Engineer: How does a small helical binder cover a surface that is mostly aromatic and greasy, yet has an arginine, a glutamate and a histidine set among the rings? Too much polarity wastes the greasy area, while too little leaves the polar groups without partners. The target is the DinB-like domain-containing protein from Capsulimonas, and the binder is a 65-residue minibinder.
Target sequence: MPTTIQNFLAEFTPKAAENLIAALLRLPEDKRLWAPSPTARPALSLVAECALNNSYTVDMIETRQWTAGTMEEYFQEQTDLMNGDWATLEALLRKNTERFTACVRDLPDDVLGDEITMPFGKFTMTHTISYPYWNMSYHEGQINYIASILDRLNEA
Starting binder, the first parent sequence: SSEEVERLLEEMEREAERLKERFEREMAEAKAQGDPLRQFQIVQDFMYAMGYLLFNTMKRVKEAS

Co-folded model of the target and the binder:
Amino acid sequence: MPTTIQNFLAEFTPKAAENLIAALLRLPEDKRLWAPSPTARPALSLVAECALNNSYTVDMIETRQWTAGTMEEYFQEQTDLMNGDWATLEALLRKNTERFTACVRDLPDDVLGDEITMPFGKFTMTHTISYPYWNMSYHEGQINYIASILDRLNEA
Amino acid sequence: SSEEVERLLEEMEREAERLKERFEREMAEAKAQGDPLRQFQIVQDFMYAMGYLLFNTMKRVKEAS
């Protein structure tokens, strides 16, 4: 059983990634870029965000600062991934989650209160390492809800 | 047709305004609570939803023209 936040996140963040992948794969292949409304996001956009964010989180743990490029570059990377082939995105998500897991497992307790400056505020290290697990679980819920909507539309 | 393109662009503008209003409201709430993790999530959701709205609109405009 996990006895620290680092051990918990190292164990359960990879499970959240696998649950996210499974939720995407339960959608019909031709519906993975479908969105329920003009202001909603399709499932592949959500998975692409998670793959990139898990890598950026490793960078933030290591450097103590936001290292991603401009917001436009960040959006463009996600757009390219969501419109690319699934095998590439799936592999990237798993790779970045494994990198995160290795990084957080060895993180000492005495840095958990350290601050990381973001463009829009400050995180603690505890906030930073928590986000991948939380964010992937949040987006899994959105994909599951998309699946429920699609089930009803297919019956109609 | 130019009428269909104009309609699509007007639709995009209305939806973009809805996204902006939601973003502003949610950010004000998150700031009031001192919740930086939620602020980050709200920024990501807004940027990606806006980007996808624009991407989809341009695709539909290309198909209609």

Analyst: One caution first: every structure and every effect on binding here is estimated by computer modelling, and none has been tested by experiment. In the starting model, the binder's second helix makes most of the contacts. Its F40 sits among the target's W66, M118, F120, F123 and Y131, and its Q44 hydrogen-bonds to the target's E49, Y74 and Y131.

Engineer: Take F40R/M47K, two substitutions on that second helix. Does this mutant leave binding unchanged?

Analyst: No, binding is predicted to go down, and by a wide margin, so the parent sequence stays. F40 fills the aromatic pocket just described, and M47 rests on the target's M71. The mutant's model is too uncertain to show what R40 and K47 touch. A likely reason is that both substitutions put positive charge where the parent has greasy contact.

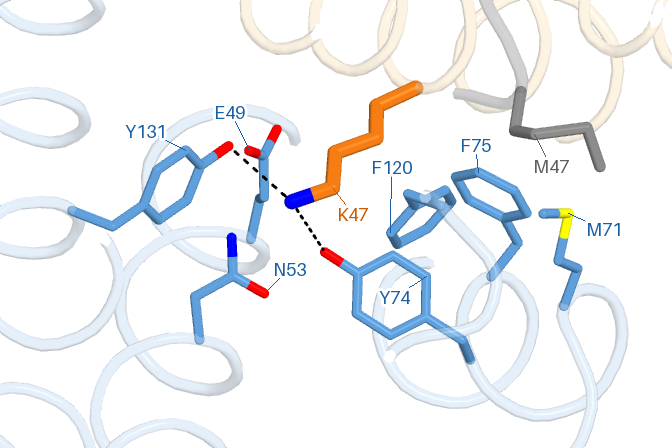
Close-up of M47K, with the old side chain in gray, the new one in orange and target residues including M71, Y74 and F75 in blue. These views use one predicted model apiece and draw its polar contacts as dashes; the description keeps to bonds found in a majority of the models.

Engineer: I'm deciding whether to order L37K/V43A. Does it bind better or worse than the parent sequence?

Analyst: Worse; the model expects binding to drop. In the parent, L37 lies against the target's F123, H127 and Y131, while V43 only grazes M71 and F120. Contacts in the mutant can't be read with confidence. Lysine's charge probably suits L37's place between two aromatic rings poorly, though V43A may also contribute.

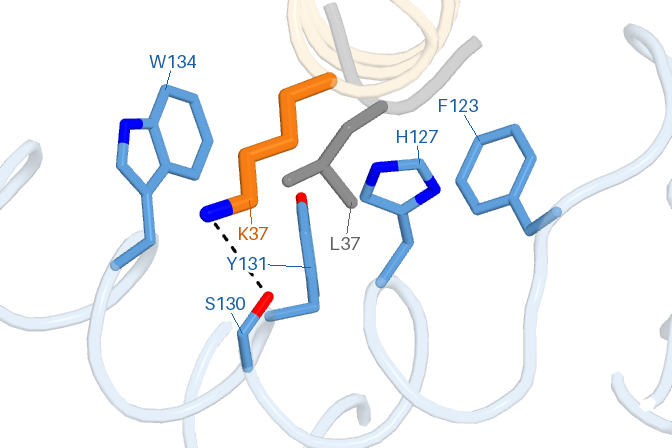
Close-up of L37K beside the target's F123, H127, S130, Y131 and W134.

Engineer: Is binding enhanced by F40A/Q41V?

Analyst: No, it is predicted to be diminished, and the starting design remains the parent. F40 has its five greasy neighbours, and next to it Q41 touches the target's W134 and Y138. The new contacts are unclear in the model. Alanine is much smaller than phenylalanine, so it probably leaves part of the aromatic pocket unfilled. The share owed to Q41V is unknown.

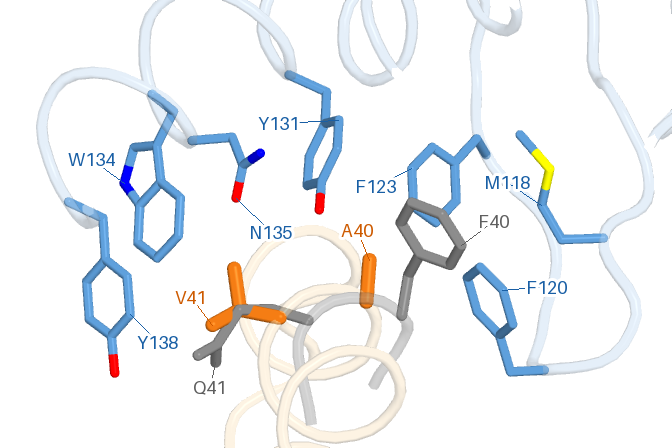
Close-up of F40A and Q41V near the target's M118, F120, F123, Y131, W134 and Y138.

Engineer: Next is E11Y/R22L/L37M/M47Q, with two substitutions on each helix. Is binding preserved, improved or reduced?

Analyst: Reduced, according to the prediction, so nothing carries forward. On the first helix, E11 has no steady contact with the target and R22 only brushes T39. On the second, L37 sits on F123, H127 and Y131, and M47 on M71. The mutant's own contacts can't be trusted. One plausible cost is glutamine's polar amide facing the greasy M71, but four substitutions came together and none is isolated.

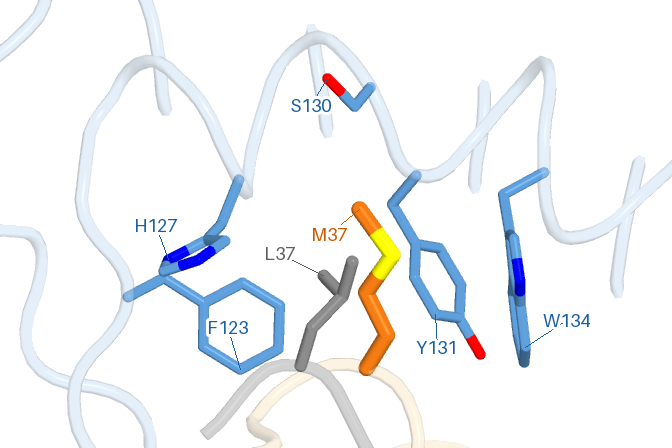
Close-up of L37M and the target's F123, H127, S130, Y131 and W134.

Engineer: Is F40M/Q44M favourable or unfavourable for binding?

Analyst: Favourable, by prediction, and both substitutions enter the parent sequence. M40 keeps contact with the target's F123 and Y131 but loses W66, M118 and F120. M44 gives up Q44's hydrogen bonds to E49, Y74 and Y131, and instead lies against W66, Y74 and Y131. The whole binder also shifts, bringing L37 onto S130 and L54 onto E72. The gain may owe as much to that shift as to either methionine; the contacts can't separate them.

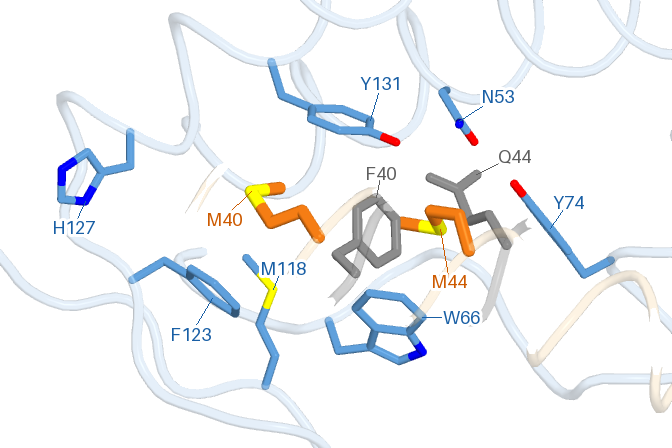
Close-up of F40M and Q44M among the target's W66, Y74, M118, F123, H127 and Y131.

Engineer: Now Y52K/F55S, further along the second helix. How does this mutant change affinity for the target?

Analyst: It probably raises it, on the model's estimate, so K52 and S55 join M40 and M44 in the parent sequence. Before the change, Y52 and F55 both touch the target's F75, and K52 and S55 still do. The contact list therefore doesn't explain the gain. Perhaps this part of the helix is exposed enough to water for polar side chains to suit it.

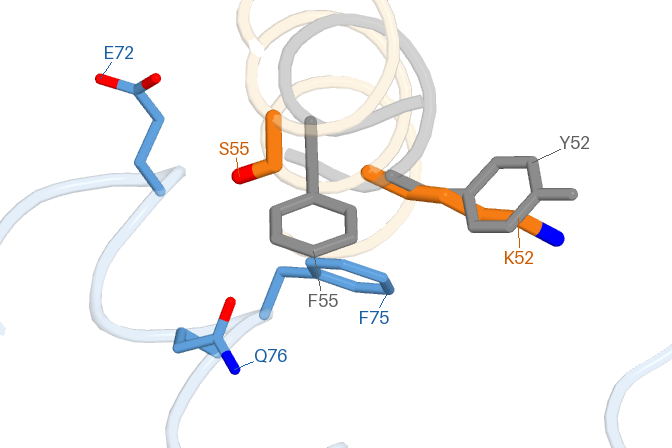
Close-up of Y52K and F55S beside the target's E72, F75 and Q76.

Engineer: Does Y48Q/L54H leave binding unchanged?

Analyst: No, binding is predicted to fall sharply, and the parent is kept. Y48 lies against the target's R41, Y74, F75 and Q78 and hydrogen-bonds to S45. Q48 keeps only R41 and finds a new hydrogen bond to Q142. L54 rests on E72, whereas H54 merely skims F75, Q76 and T79. Elsewhere, P36 loses F123 and M40 loses M118. Glutamine has no aromatic ring, which probably matters beside Y74 and F75.

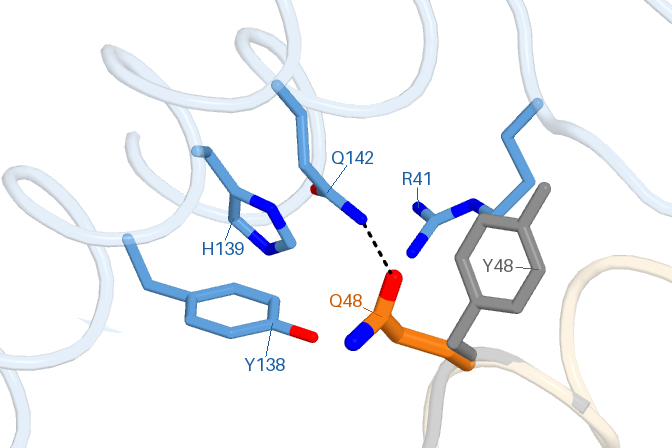
Close-up of Y48Q, with the old binder laid onto the new pose, near the target's R41, Y138, H139 and Q142.

Engineer: I'm considering ordering L37I/Y48I/K52A/S55A. Better or worse than the parent sequence?

Analyst: Much worse, the model predicts, so none of the four is adopted. I37 keeps H127, Y131 and W134 but loses S130. I48 keeps all of tyrosine's packing and adds E49, yet the hydrogen bond to S45 is gone. A52 still meets F75, while A55 scarcely reaches it. The binder's D45 gains a salt bridge to the target's R41, which evidently doesn't rescue the mutant. Isoleucine's side chain can't hydrogen-bond, so the lost S45 partner is one likely cost among several.

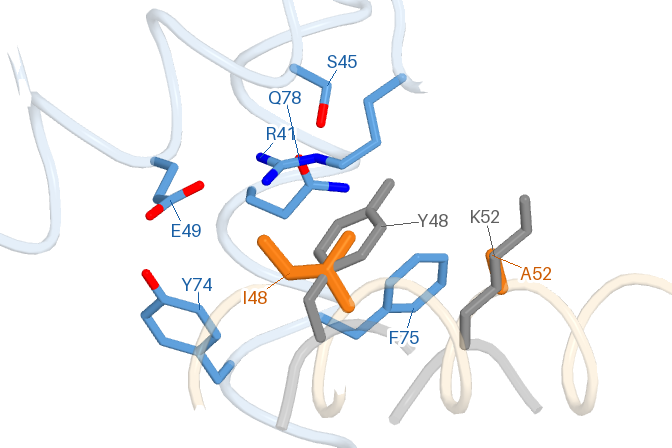
Close-up of Y48I and K52A near the target's R41, S45, E49, Y74, F75 and Q78.

Engineer: Is binding enhanced by L37S/Q41T/F46N/Y48R?

Analyst: No, the prediction is a large loss, and the parent stands. In it, L37 touches H127, S130, Y131 and W134; Q41 touches Y131, W134 and Y138; F46 covers M71 and F120; and Y48 has its usual partners around S45 and F75. No reliable contacts can be given for the replacements. One probable problem is R48, whose positive charge would sit where tyrosine meets the target's own positive R41.

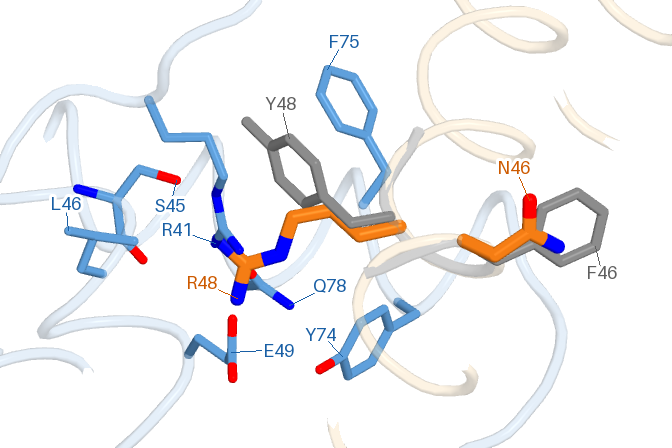
Close-up of Y48R and F46N, with the mutant laid onto the earlier design's pose, near the target's R41, S45, E49, Y74, F75 and Q78.

Engineer: Is binding preserved, improved or reduced following P36L/M44P/F46M/M50K?

Analyst: Strongly reduced, by prediction, and the parent sequence is unchanged. L36 keeps proline's contacts with F123 and H127. P44 loses W66, Y74 and Y131 and touches E49 instead. M46 and K50 have no steady partners, where F46 covered M71 and F120 and M50 covered M71. The pose moves too: D45 now pairs with R41, but F23 loses F120 and M47 loses W66. Proline tends to disrupt the middle of a helix, so M44P is a reasonable suspect, though not an isolated one.

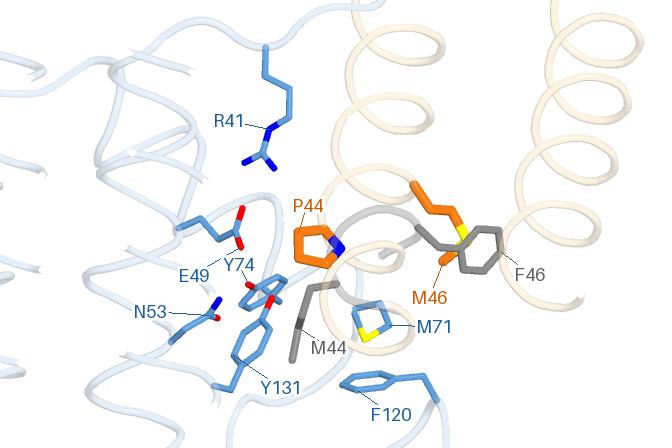
Close-up of M44P and F46M near the target's E49, M71, Y74, F120 and Y131.

Engineer: Is F23Q/L37A/Q41P/Y48W favourable or unfavourable?

Analyst: Unfavourable, and heavily so in the prediction; the parent is retained. F23, on the first helix, rests on the target's F120. L37, Q41 and Y48 hold the second helix against H127, W134 and F75 respectively, among others. The mutant's model leaves its contacts unresolved. Q41P places another proline within the helix, a likely source of strain, but the result can't be assigned to one substitution.

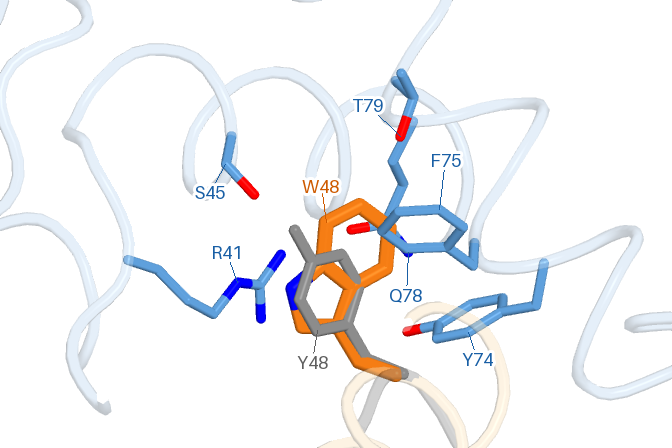
Close-up of Y48W, with the mutant laid onto the earlier design's pose, near the target's R41, S45, Y74, F75, Q78 and T79.

Engineer: How does M47T/M58A change affinity?

Analyst: It probably lowers it, and by a large amount in the model's estimate, so M47 and M58 stay. M47 touches W66, M71 and Y74; T47 keeps the last two but loses W66. M58 only grazes E72, and A58 doesn't reach it. F23 and F46 also lose F120, and Y48 loses Y74, while D45 gains its salt bridge to R41. Threonine is shorter than methionine, which probably explains the missing tryptophan contact.

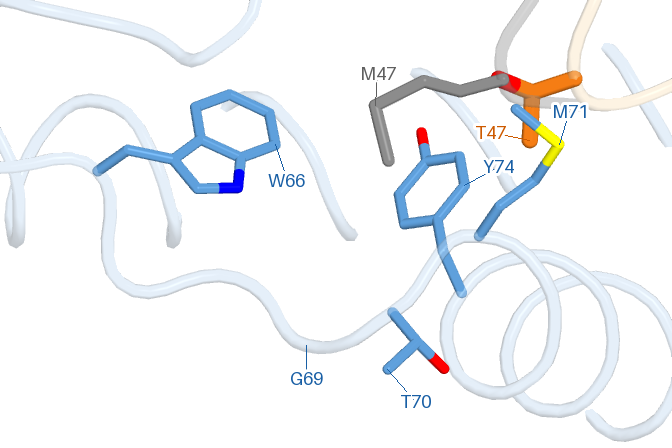
Close-up of M47T beside the target's W66, G69, T70, M71 and Y74.

Engineer: Does P36T/M47V leave binding unchanged?

Analyst: No, binding is predicted to go down markedly, and the parent remains. T36 still touches F123 and H127. V47 keeps M71 and Y74 but loses W66. M44 also leaves W66 and Y131 for E49, and F23 loses F120, despite a new D45 salt bridge to R41 and Y48 packing against S45. Valine is greasy but short, so reach seems to matter at 47 as well as greasiness.

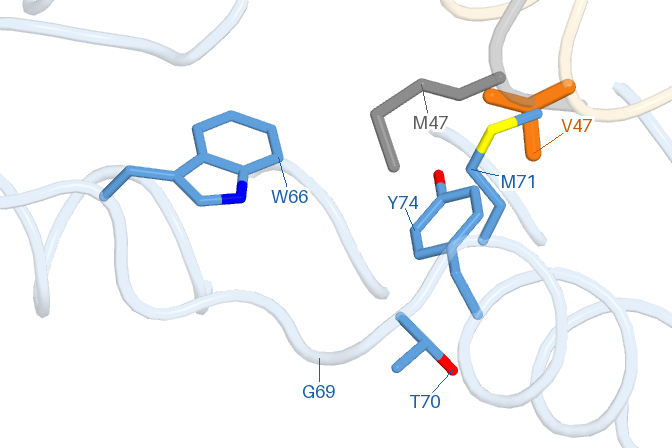
Close-up of M47V beside the target's W66, G69, T70, M71 and Y74.

Engineer: Would M40F/Y48Q, which restores the original phenylalanine at 40, bind better or worse than the parent sequence?

Analyst: Worse, with a large predicted drop, so M40 and Y48 are kept. F40 touches M118, T128 and Y131 but loses M40's contact with F123. Q48 still lies against R41, Y74 and F75 but loses Q78 and the hydrogen bond to S45. Losing tyrosine's ring is again a plausible cost, though F40 may share the blame.

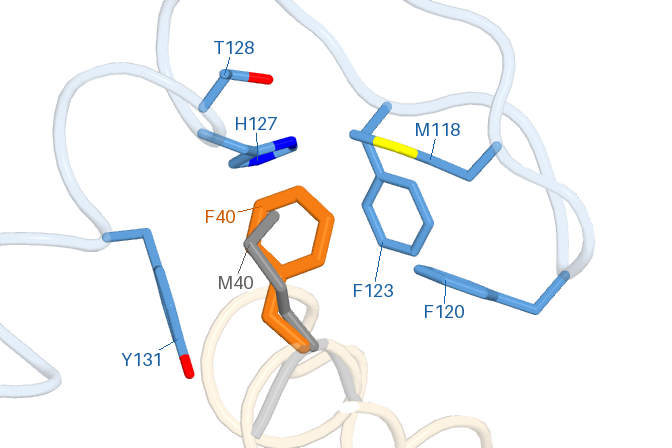
Close-up of M40F among the target's M118, F120, F123, H127, T128 and Y131.

Engineer: Is binding enhanced by E6R/E17R/R38L/M44Q?

Analyst: No, it is predicted to be essentially unaltered, and the parent sequence is kept. E6 and E17, on the first helix, have no steady target contact as glutamate or as arginine. R38 brushes W134 and Y138, and L38 brushes only W134. Q44 loses W66 but touches E49 and Y131 and hydrogen-bonds to Y74 and Y131. Those polar contacts may offset the lost greasy one.

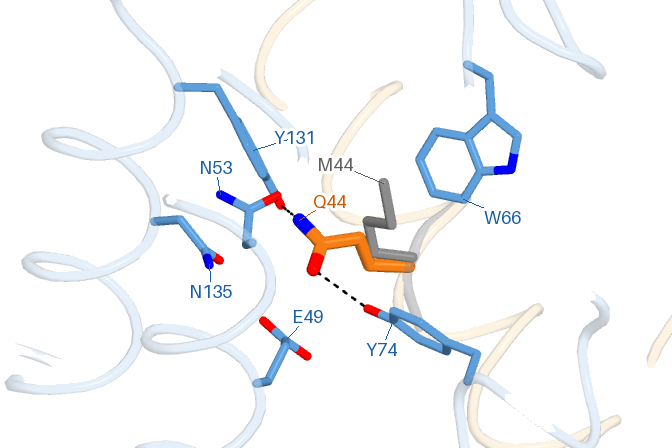
Close-up of M44Q near the target's E49, N53, W66, Y74 and Y131.

Engineer: Is binding preserved, improved or reduced following M50F/S55P?

Analyst: Reduced, and greatly so by prediction; M50 and S55 stay. F50 only skims M71, which M50 covers properly, and P55 loses S55's contact with F75. F23 loses F120, L37 loses S130 and M44 loses Y131, while M40 gains F120 and D45 pairs with R41. A proline's strain on the helix may be part of the cause.

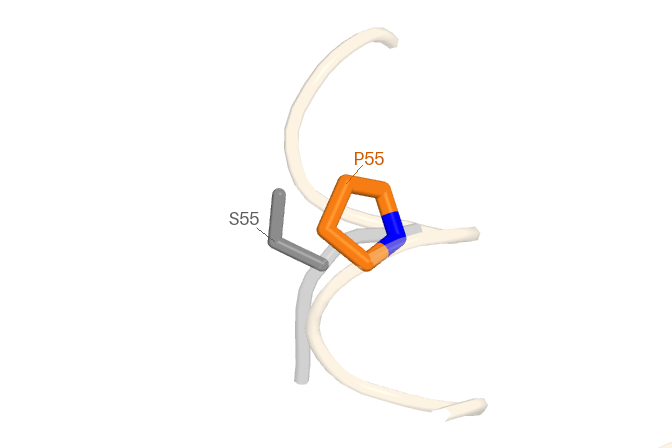
Close-up of S55P, with the old binder laid onto the new pose; no target residue is close enough to be drawn.

Engineer: Is E13D/R38K/Q41N/L54I favourable or unfavourable for binding?

Analyst: Favourable, the model predicts, and all four substitutions enter the parent sequence. D13, like E13, has no steady contact. K38 now lies against the target's W134, which R38 only brushed. N41 keeps Y131 and W134 but gives up Y138, and I54 stays on E72. All four keep the general character of the residue they replace. K38's firmer hold on W134 may help, but nothing isolates it.

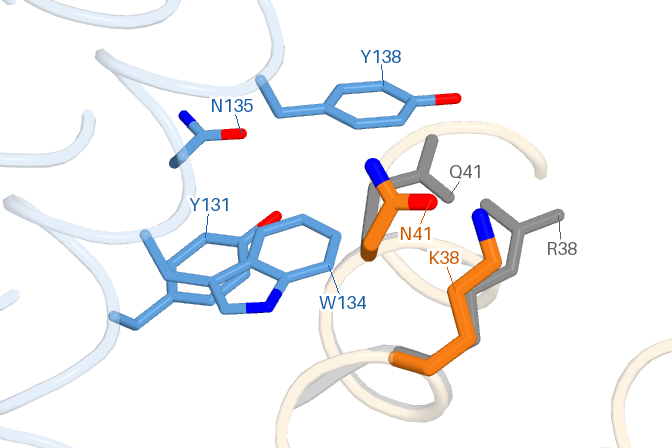
Close-up of R38K and Q41N beside the target's Y131, W134, N135 and Y138.

Engineer: How does P36D/Y48I change affinity for the target?

Analyst: It probably lowers it substantially, on the model's estimate, so the parent stays put. D36 still touches F123 and H127. I48 keeps R41 and Y74 and adds E49, but loses F75, Q78 and the hydrogen bond to S45. F46 also loses M71 and M47 loses Y74, even as D45 pairs with R41. Isoleucine can't replace tyrosine's hydrogen bond, which fits the drop.

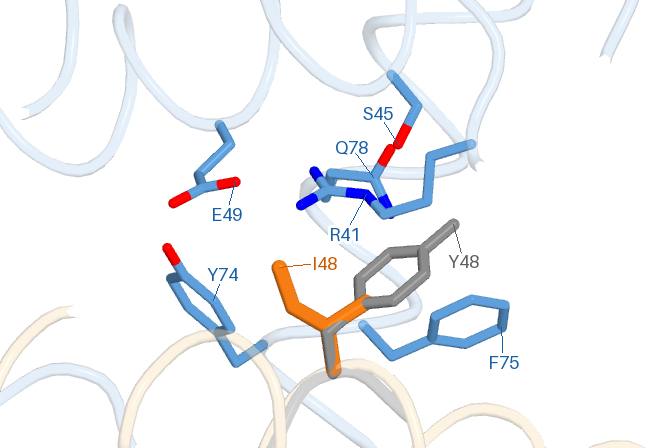
Close-up of Y48I near the target's R41, S45, E49, Y74, F75 and Q78.

Engineer: Does V43K/K52F leave binding unchanged?

Analyst: No, binding is predicted to go down by a wide margin, and neither substitution is kept. V43 rests on the target's F120 and K52 on F75. The mutant's model is too unsettled to give new contacts. K43 would bring a charge to a greasy contact, a likely cost, while the effect of F52 can't be separated.

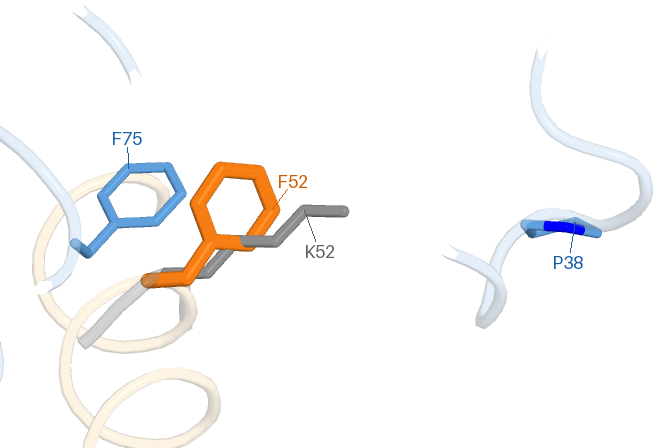
Close-up of K52F, with the mutant laid onto the earlier design's pose, near the target's P38 and F75.

Engineer: Which sequence is the overall best, then?

Analyst: The one carrying F40M/Q44M, Y52K/F55S and E13D/R38K/Q41N/L54I, predicted to bind far better than the start.
Final binder: SSEEVERLLEEMDREAERLKERFEREMAEAKAQGDPLKQMNIVMDFMYAMGKLISNTMKRVKEAS

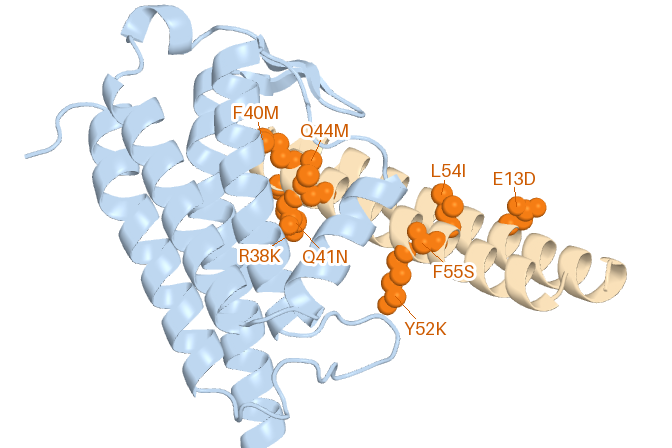
The whole final complex, with the target in pale blue, the binder in pale orange and the side chains that differ from the start as orange spheres.

Engineer: What does this target want from a binder?

Analyst: The predictions favor a second helix with a greasy face and a few well-placed polar groups. Most substitutions came in groups, so these are leanings rather than rules.

At 37, leucine sits against H127, S130, Y131 and W134, and every mutant replacing it is predicted to be weaker. At 40, methionine is favored among F123, Y131 and their neighbours; arginine and alanine both appear in weaker mutants. At 47, keep a long, greasy side chain that reaches W66, M71 and Y74. F46 and M50 also look worth keeping over M71, as does V43 on F120.

Y48 deserves the most care. It combines an aromatic ring beside Y74 and F75 with a hydrogen bond to S45, and every mutant that replaces it is predicted to be much weaker. Position 44 is more tolerant: methionine came in with a gain, and glutamine with no clear change. Lysine at 38, asparagine at 41, lysine at 52 and serine at 55 all arrived in improved mutants, so polar side chains seem acceptable there.

Avoid charge in the greasy centre, short side chains at 47 and proline within the helix. Don't chase the D45 salt bridge to R41 for its own sake either: it appears in several much weaker mutants and is absent from the final model's contacts.